# A nanobody against an actinomycete acyl carrier protein

Target, acyl carrier protein from Actinomycetes: MPELTLEDHSRIKKIVCGVLEVDPDGLTDTDGFEDHGIDSVKAIEIITILEDELDITIDLAELERITNLERVYEIVATAR

Starting nanobody (both chains are numbered sequentially): EVQLVESGGGLVQAGGSLRLSCVASGIDRILIYMAWYRQPPGNERDWVATISIRRTVEADSVKGRFTVSRDNAKNTLYLQMNSLEPEDTATYYCWDRRESIWGQGTLVTVSS

Structure prediction before any mutation:
């Protein structure tokens, strides 16, 4: 399977920012989601949307790692 | 205009079952990301379950007792509630992520 493309990164960031209701231009890869109002329900939403949009399966144990974009990219890359 | 209408609520004894329906109207598309919430009397609205294309996720308090499903041909989301407890008493709402809309709710009362 190919590694994440720039398009994949953009799609992932759009999904995450959409759930958190933040401007993608205002979120860096290491900014903690805690500062943007994440909770367990939003983390579940992020995972389920990513699974559907990217046609992958993510272990729900990864919920604890939905903490910034860098972690989300790693989760998606290892789930492909 | 998109509207969500819940139905199926009522009075049921503890241990009983109910099936709630949420019918979407005013739209000619499949609803993909939907959820059930509930608001116990005098309390805030709490998340119950979410459905996406490939899975459902339920709150721990209802896992194993409640099942979410949908019928895309009818634009209807269901919540099957089994082994009901008095703590499940609440107004139940469906929610659509894409339109950010709520239904008006259907009251479920579970008596002991």
């Amino acid at each position: 399977m190919p590694e994440l493309t720039l398009e994949d990164h953009s799609r992932i960031k759009k999904i995450v920012c959409g759930v958190l209701e933040v401007d993608p231009d205002g979120l860096t890869d290491t900014d903690g989601f805690e500062d943007h109002g994440i909770d367990s329900v939003k983390a579940i939403e992020i995972i389920t949307i990513l699974e559907d949009e990217l046609d992958i399966t993510i272990d729900l144990a990864e919920l604890e790692r939905i903490t910034n974009l860098e972690r989300v990219y790693e989760i998606v890359a290892t789930a492909r | 205009e998109v509207q969500l209408v819940e139905s199926g609520g009522g009075l049921v004894q503890a241990g009983g079952s109910l099936r709630l329906s949420c019918v979407a109207s005013g739209i000619d598309r499949i609803l993909i990301y939907m959820a059930w919430y509930r608001q116990p009397p005098g309390n805030e609205r709490d998340w119950v379950a979410t459905i996406s294309i490939r899975r459902t996720v339920e709150a721990d308090s209802v896992k194993g007792r409640f099942t979410v499903s949908r019928d895309n041909a009818k634009n209807t989301l269901y919540l099957q509630m089994n082994s009901l407890e008095p703590e499940d008493t609440a107004t139940y709402y469906c929610w659509d992520r894409r339109e950010s809309i709520w239904g008006q709710g259907t009251l479920v009362t579970v008596s002991s």

All structures and binding changes described here are a computational model's predictions, and none has been observed experimentally.

## The binder's loops and the target's helical face

On the matter of Tyr33→Ser/Ser52→Arg/Arg97→Trp, predicted binding suffers badly. In the starting design, our first baseline, Tyr33 in CDR1 rests against target Ile49 and Asp52, Ser52 in CDR2 grazes Thr48 and Asp52, and Arg97 in CDR3 lies against Glu45 and Ile49. The variant cannot be placed reliably, so its contacts are unknown. Losing an aromatic ring while adding bulk at two other sites may spoil the fit.

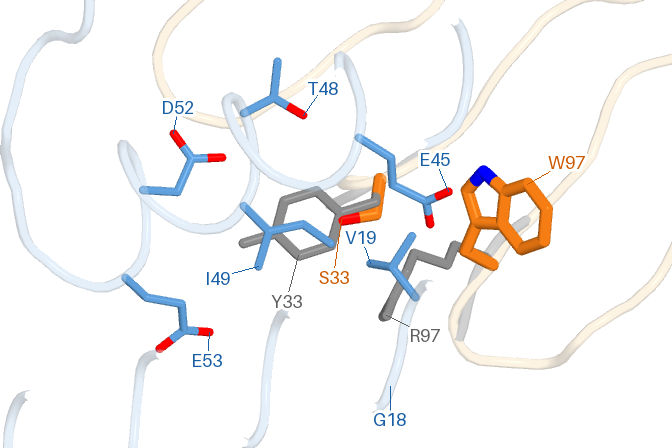
Arg97→Trp and Tyr33→Ser laid onto the baseline pose near target Glu45, Ile49 and Asp52, with old side chains gray, new ones orange and target residues blue. Throughout, dashed lines are the polar contacts of just the one model drawn; the text goes by what most predictions agree on, which may be fewer bonds.

For Ile53→Tyr/Val57→Leu/Trp95→Asn, computed binding deteriorates sharply relative to the baseline. In CDR2, Ile53 touches target Asp52 and hydrogen-bonds to it through the backbone, while Val57 meets Ile44. Trp95 in CDR3 only brushes Glu45. Again no dependable arrangement emerges, and we cannot say which mutation is responsible.

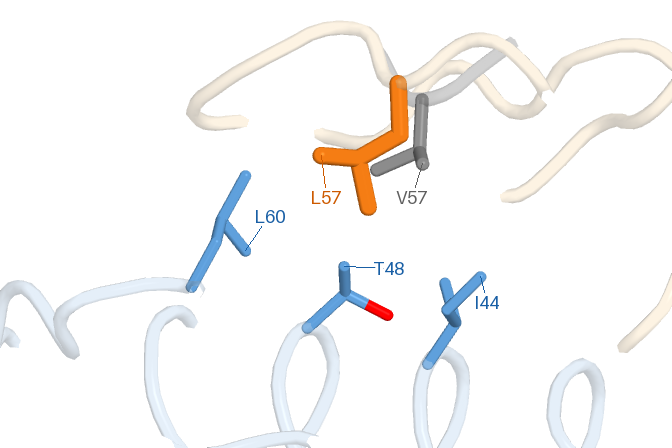
Val57→Leu beside target Ile44, Thr48 and Leu60.

If the binder is given Ser100→Lys, it is predicted to bind the target better. Ser100 in CDR3 has no lasting contact, whereas the longer, positively charged lysine forms a salt bridge with Glu21 in a target loop. Binder Arg97 also picks up a contact with Val19. The gain belongs to this one mutation, and probably comes from reaching a previously unused acidic partner. Lys100 joins the baseline.

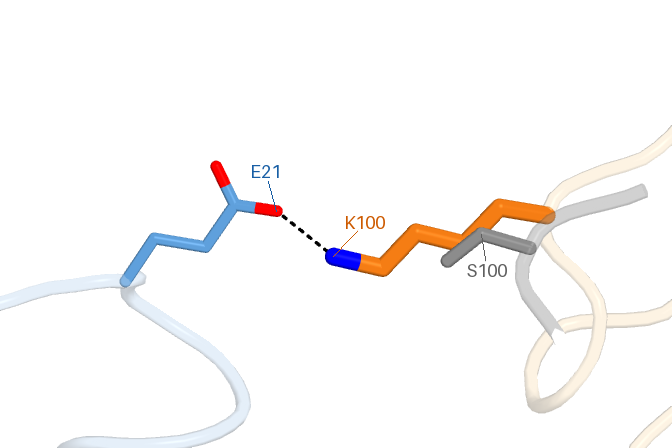
Ser100→Lys with target Glu21.

With Tyr33→His/Arg54→Lys/Arg97→Val, the modelled binder holds the target more firmly. His33 keeps the tyrosine's contact with target Ile49 and its hydrogen bond to Asp52, present in the current baseline, and adds packing and a hydrogen bond at Thr48. Lys54 in CDR2 retains the salt bridge to Asp55, but gives up the arginine's bridge to Asp52 and its hydrogen bonds to the backbone of Glu51 and Ile56.

Val97 still lies against target Glu45 and Ile49, without the arginine's Glu45 salt bridge or Val19 contact. Elsewhere, binder Arg98 gains a salt bridge to Glu53, and Ser52 eases off Thr48. A design can thus give up salt bridges and still improve, perhaps because smaller side chains let their neighbors settle. No single mutation can take the credit, and all three are carried forward.

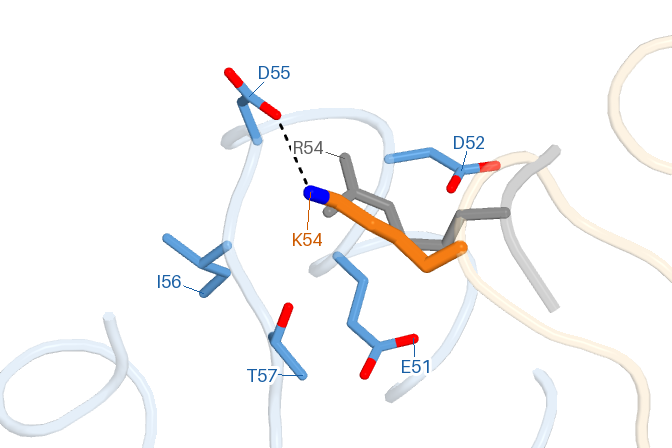
Arg54→Lys among target Glu51, Asp52, Asp55, Ile56 and Thr57.

## Around target Thr48, Glu51 and Asp52

Per the model, Ile32→Leu/Ile53→Leu/Arg55→Gly probably lowers affinity a great deal. Ile32 in CDR1 only skims target Asp52, which Ile53 contacts more closely. Arg55 in CDR2 does much more: it lies against Thr48 and Leu60, forms a salt bridge with Glu51 and hydrogen-bonds to the backbone of Ile58. The variant has no trustworthy placement. Glycine can supply none of that side-chain chemistry, which makes it a natural suspect, though the leucines may contribute.

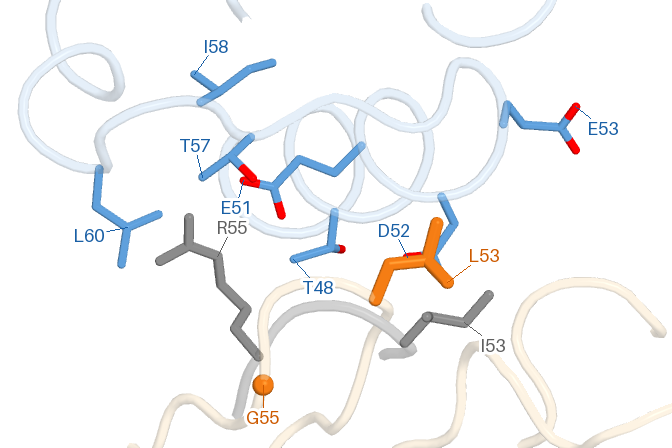
Arg55→Gly and Ile53→Leu laid onto the baseline pose near target Thr48, Glu51, Asp52, Ile58 and Leu60.

As for Ser52→Asn/Trp95→Lys/Arg98→Asn, predicted binding is essentially unaffected. Where serine hardly engages the target, the amide-bearing Asn52 hydrogen-bonds to Glu51, Asp52 and the backbone of Thr48. Lys95 turns a glancing contact with Glu45 into a salt bridge, and binder Tyr37 gains a hydrogen bond to the same glutamate. Binder Thr50 settles against Thr48, and framework Trp47 trades Val41 for Leu60.

Against this, Asn98 loses the arginine's salt bridges to target Asp52 and Glu53 and merely brushes Ile49, while Arg55 lifts off Thr48 and Leu60. Gains and losses appear to cancel, and the baseline stays.

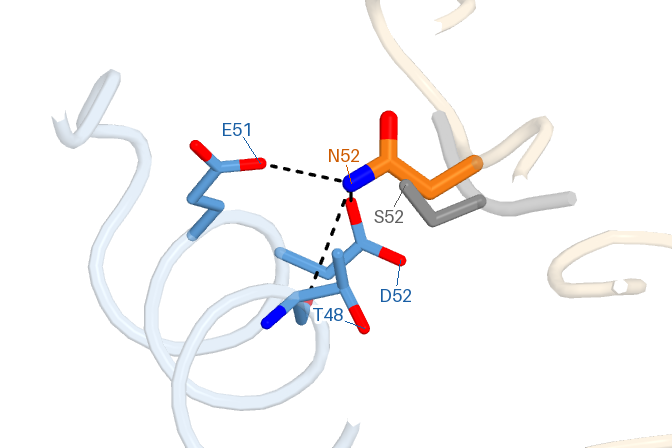
Ser52→Asn with target Thr48, Glu51 and Asp52.

For Thr50→Ile, computed binding remains about level with the baseline. Thr50 in CDR2 lightly touches target Thr48, while isoleucine leans on Glu45. A hydrophobic side chain offers nothing to a carboxylate's charge, which may be why the new contact earns so little. Threonine stays.

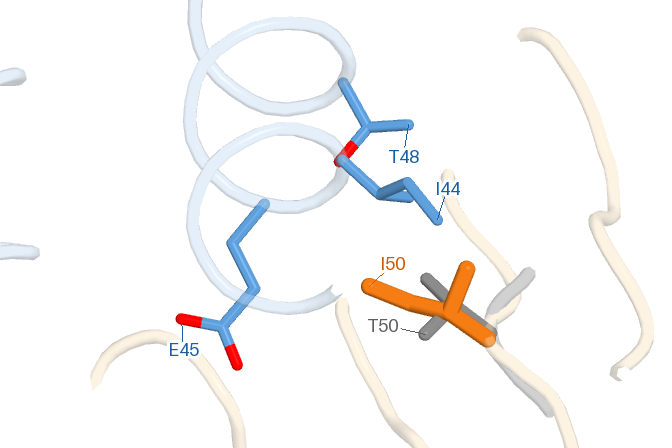
Thr50→Ile near target Ile44, Glu45 and Thr48.

Given Ser52→Lys/Ile53→Val/Val97→Ile, the binder is expected to bind far worse. Two mutations are modest: one shortens the residue against target Asp52, and the other lengthens the one against Glu45 and Ile49. The third puts a long, charged side chain where serine sits beside Thr48 and Asp52. The model finds no convincing complex. Lysine might seem suited to this acidic surface, but it may lack room here.

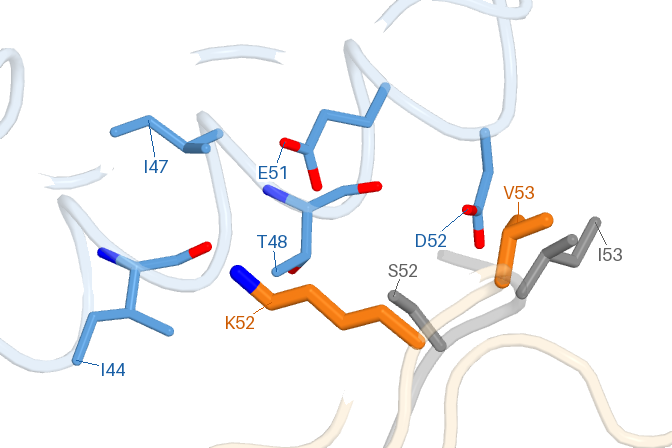
Ser52→Lys and Ile53→Val laid onto the baseline pose near target Thr48, Glu51 and Asp52.

With Ser52→Lys/Arg55→Asp/Lys100→Pro, the predicted hold on the target is much weaker, and the binding geometry is unresolved. Besides repeating Lys52, this variant swaps the positive partner of target Glu51 for a negative charge that should repel it. Proline also removes the lysine side chain that, in this baseline, hydrogen-bonds to the backbone of Gly18. Any of the three could be costly.

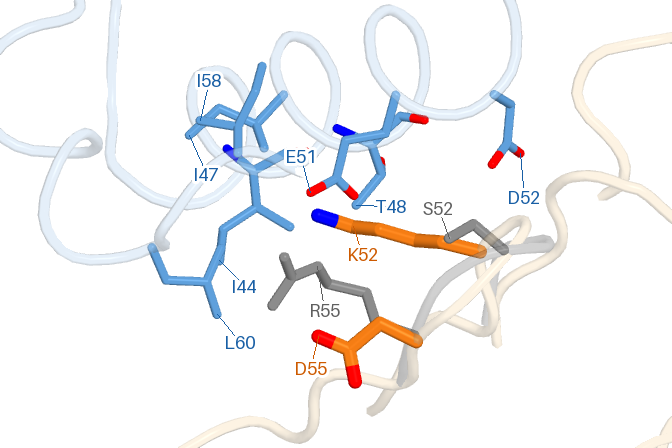
Arg55→Asp and Ser52→Lys laid onto the baseline pose near target Thr48, Glu51, Asp52, Ile58 and Leu60.

Per the model, Ser52→Val/Ile53→Leu/Arg98→Lys probably cuts affinity steeply. Valine puts a branched hydrophobic group by target Thr48 and Asp52, and leucine reshapes the neighboring contact with Asp52. Lysine keeps the charge of Arg98, but may not span both Asp52 and Glu53 as arginine does. Without a credible complex to inspect, these remain possibilities.

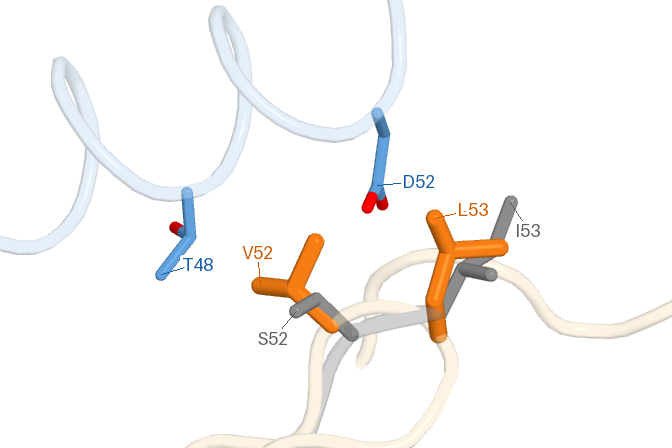
Ser52→Val and Ile53→Leu laid onto the baseline pose beside target Thr48 and Asp52.

On the matter of Ile32→Leu/Thr50→Asn/Ser52→Tyr, predicted binding suffers greatly. Here we do have contacts to read. Leu32 loses the faint touch on target Asp52, and Asn50 brushes Glu45 instead of Thr48. Tyr52 spreads over Glu45, Thr48 and Ile49 and hydrogen-bonds to Thr48, while binder His33 loses both its packing and its hydrogen bond there. The large ring seems to compete with its neighbor for the same surface. A residue can gain contacts while the design as a whole declines.

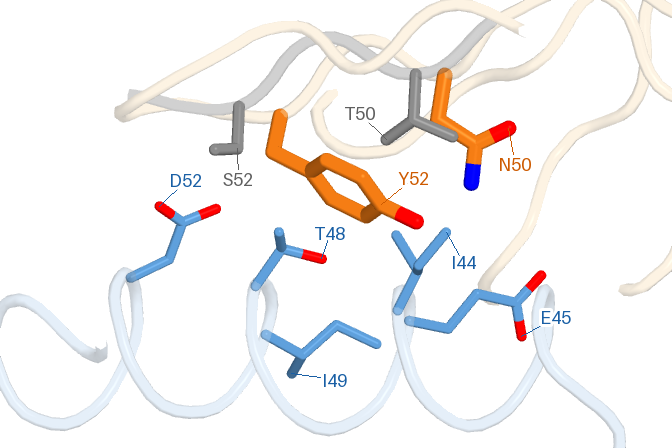
Ser52→Tyr and Thr50→Asn near target Glu45, Thr48, Ile49 and Asp52.

For Ile53→Pro, computed binding persists almost unchanged from the baseline. Proline still rests on target Asp52 but, lacking a backbone NH, cannot donate isoleucine's hydrogen bond. That bond is evidently dispensable here, perhaps because the rigid ring compensates by steadying the loop. Ile53 remains in the baseline.

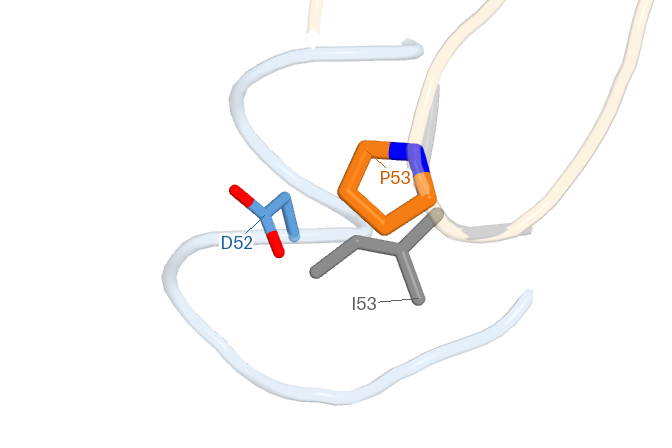
Ile53→Pro against target Asp52.

## The acidic patch from target Glu45 to Glu53

If the binder is given Ser52→Asp/Trp95→Ile/Arg98→Leu, it will likely bind much worse, according to the model. Aspartate brings a negative charge close to target Asp52, leucine cannot form the salt bridges of Arg98 to Asp52 and Glu53, and isoleucine replaces a ring that just reaches Glu45. No reliable complex results. A poorer charge match to this acidic patch is a reasonable inference.

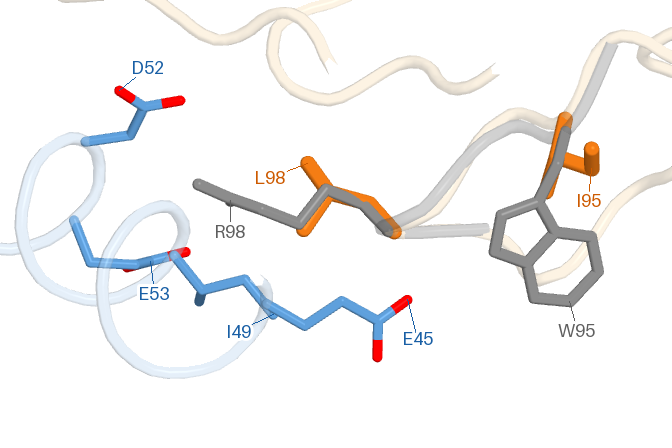
Arg98→Leu and Trp95→Ile laid onto the baseline pose near target Glu45, Ile49, Asp52 and Glu53.

With Ile53→Asn/Arg55→Gly/Trp95→Phe, the modelled grip on the target is far looser, and the binder's position is uncertain. The variant puts a polar side chain against target Asp52 and a smaller ring near Glu45, and again strips away the arginine that links Thr48, Glu51, Ile58 and Leu60. Both Gly55 variants so far fare badly, but both also alter position 53.

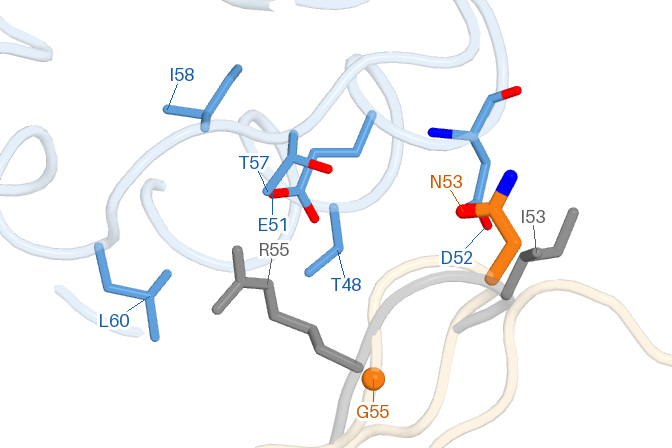
Arg55→Gly and Ile53→Asn laid onto the baseline pose near target Thr48, Glu51, Asp52, Ile58 and Leu60.

Per the model, Ile32→Asp/Ser52→Tyr/Arg55→Thr probably reduces affinity severely. No clear binding mode is found, but the baseline suggests several difficulties. Asp32 adds negative charge near target Asp52, Tyr52 may again crowd binder His33, and threonine is too short and uncharged to stand in for arginine at Glu51.

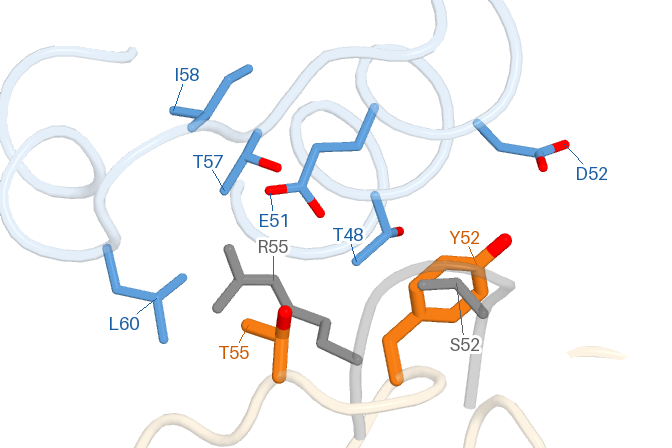
Arg55→Thr and Ser52→Tyr near target Thr48, Glu51, Asp52, Ile58 and Leu60.

As for His33→Tyr/Ile53→Lys/Arg55→Ile, predicted binding falls a long way, with no well-defined complex. Tyrosine returns in place of the histidine that hydrogen-bonds to target Thr48 and Asp52. Isoleucine could in principle pack against Leu60, but cannot make the polar bonds of Arg55 to Glu51 and Ile58. A new positive charge at position 53, beside Asp52, does not rescue the combination.

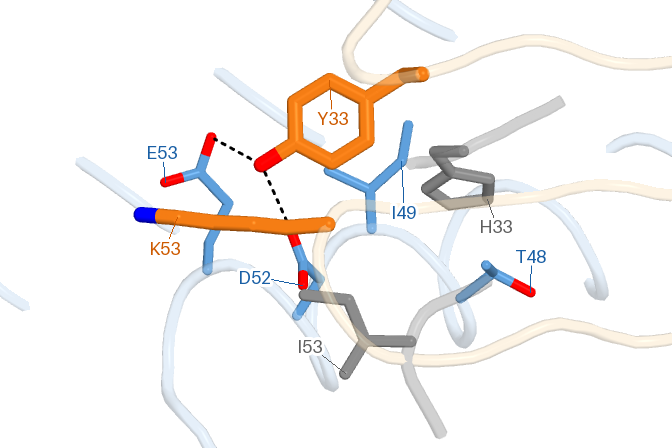
His33→Tyr and Ile53→Lys near target Thr48, Ile49, Asp52 and Glu53.

## CDR2 between target Asp52, Ile44 and Leu60

For His33→Tyr/Ile53→Ser/Val57→Ile, computed binding drops far below the baseline. Tyr33 rests on target Ile49 and Asp52 without the histidine's hydrogen bonds or its Thr48 contact. Ser53 hydrogen-bonds to Asp52 but no longer packs against it. Val57 touches both Ile44 and Leu60 in this baseline, whereas Ile57 keeps only Leu60, and binder Arg55 also leaves Thr48. Packing thins across the interface, which may explain the decline.

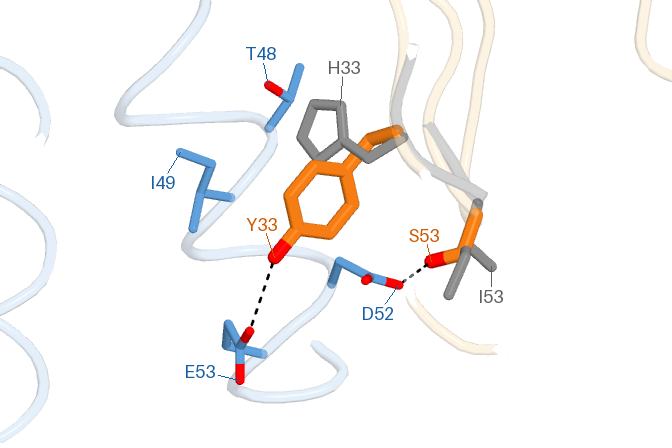
His33→Tyr and Ile53→Ser near target Thr48, Ile49, Asp52 and Glu53.

Given Ile53→Pro/Val57→Ile/Glu99→Arg, the binder is expected to bind better. Pro53 again keeps the packing on target Asp52 without the backbone hydrogen bond. This time Ile57 meets both Ile44 and Leu60, as valine does. Position 99 in CDR3 has no stable contact before or after. Elsewhere in the binder, Thr50 gains packing on Ile44, Lys100 on Glu21 and His33 on Asp52, although His33 lets go of Thr48.

Proline alone makes little difference, so the gain presumably involves Ile57, Arg99 or the combination. Isoleucine may fill the hydrophobic patch more fully, and turning a negative charge positive may help at a distance against an acidic target. The contacts do not settle the question. All three mutations are kept.

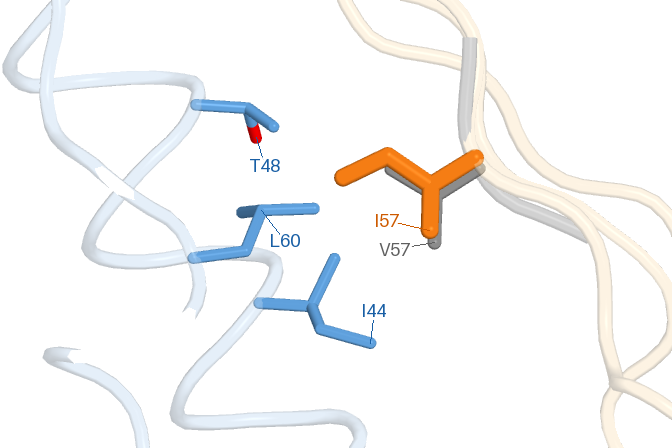
Val57→Ile beside target Ile44, Thr48 and Leu60.

## The whole interface

The best design carries Tyr33→His/Ile53→Pro/Arg54→Lys/Val57→Ile/Arg97→Val/Glu99→Arg/Ser100→Lys. It is predicted to bind far better than the starting nanobody, with moderate confidence in the modelled interface.

Final sequence: EVQLVESGGGLVQAGGSLRLSCVASGIDRILIHMAWYRQPPGNERDWVATISPKRTIEADSVKGRFTVSRDNAKNTLYLQMNSLEPEDTATYYCWDVRRKIWGQGTLVTVSS

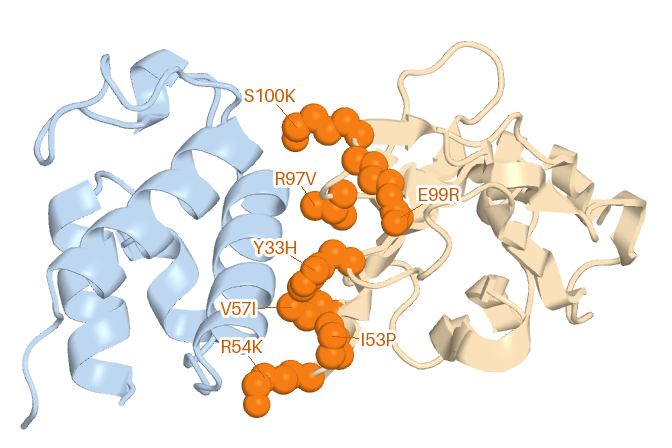
The final complex, with the target pale blue, the binder pale orange and the side chains that differ from the start as orange spheres.

The predictions favor positive side chains placed where they can reach the target's acidic residues: Lys54 at Asp55, Arg55 at Glu51, Arg98 at Glu53 and Lys100 at Glu21. Lys100 is the only mutation predicted to help on its own. Arg55 also reaches Thr48, Leu60 and the backbone of Ile58, and every variant replacing it fares far worse, though it is never changed alone.

They also favor hydrophobic cover for the target's Val41, Ile44 and Leu60, supplied by binder Trp47 and Ile57 with help from Thr50. Along the helix, the best design uses compact residues: His33 to hydrogen-bond to Asp52 and touch Ile49, Pro53 to rest on Asp52, and Val97 against Glu45. Isoleucine serves about as well as proline at position 53, and position 52 appears to suit a small, neutral, polar residue such as serine or asparagine.

The changes to avoid, judging from combined mutations, are bulky, branched or charged residues at binder position 52, new negative charges facing target Glu51 and Asp52, and removal of Arg55. Added contacts are favored only when the neighboring residues can keep a good fit.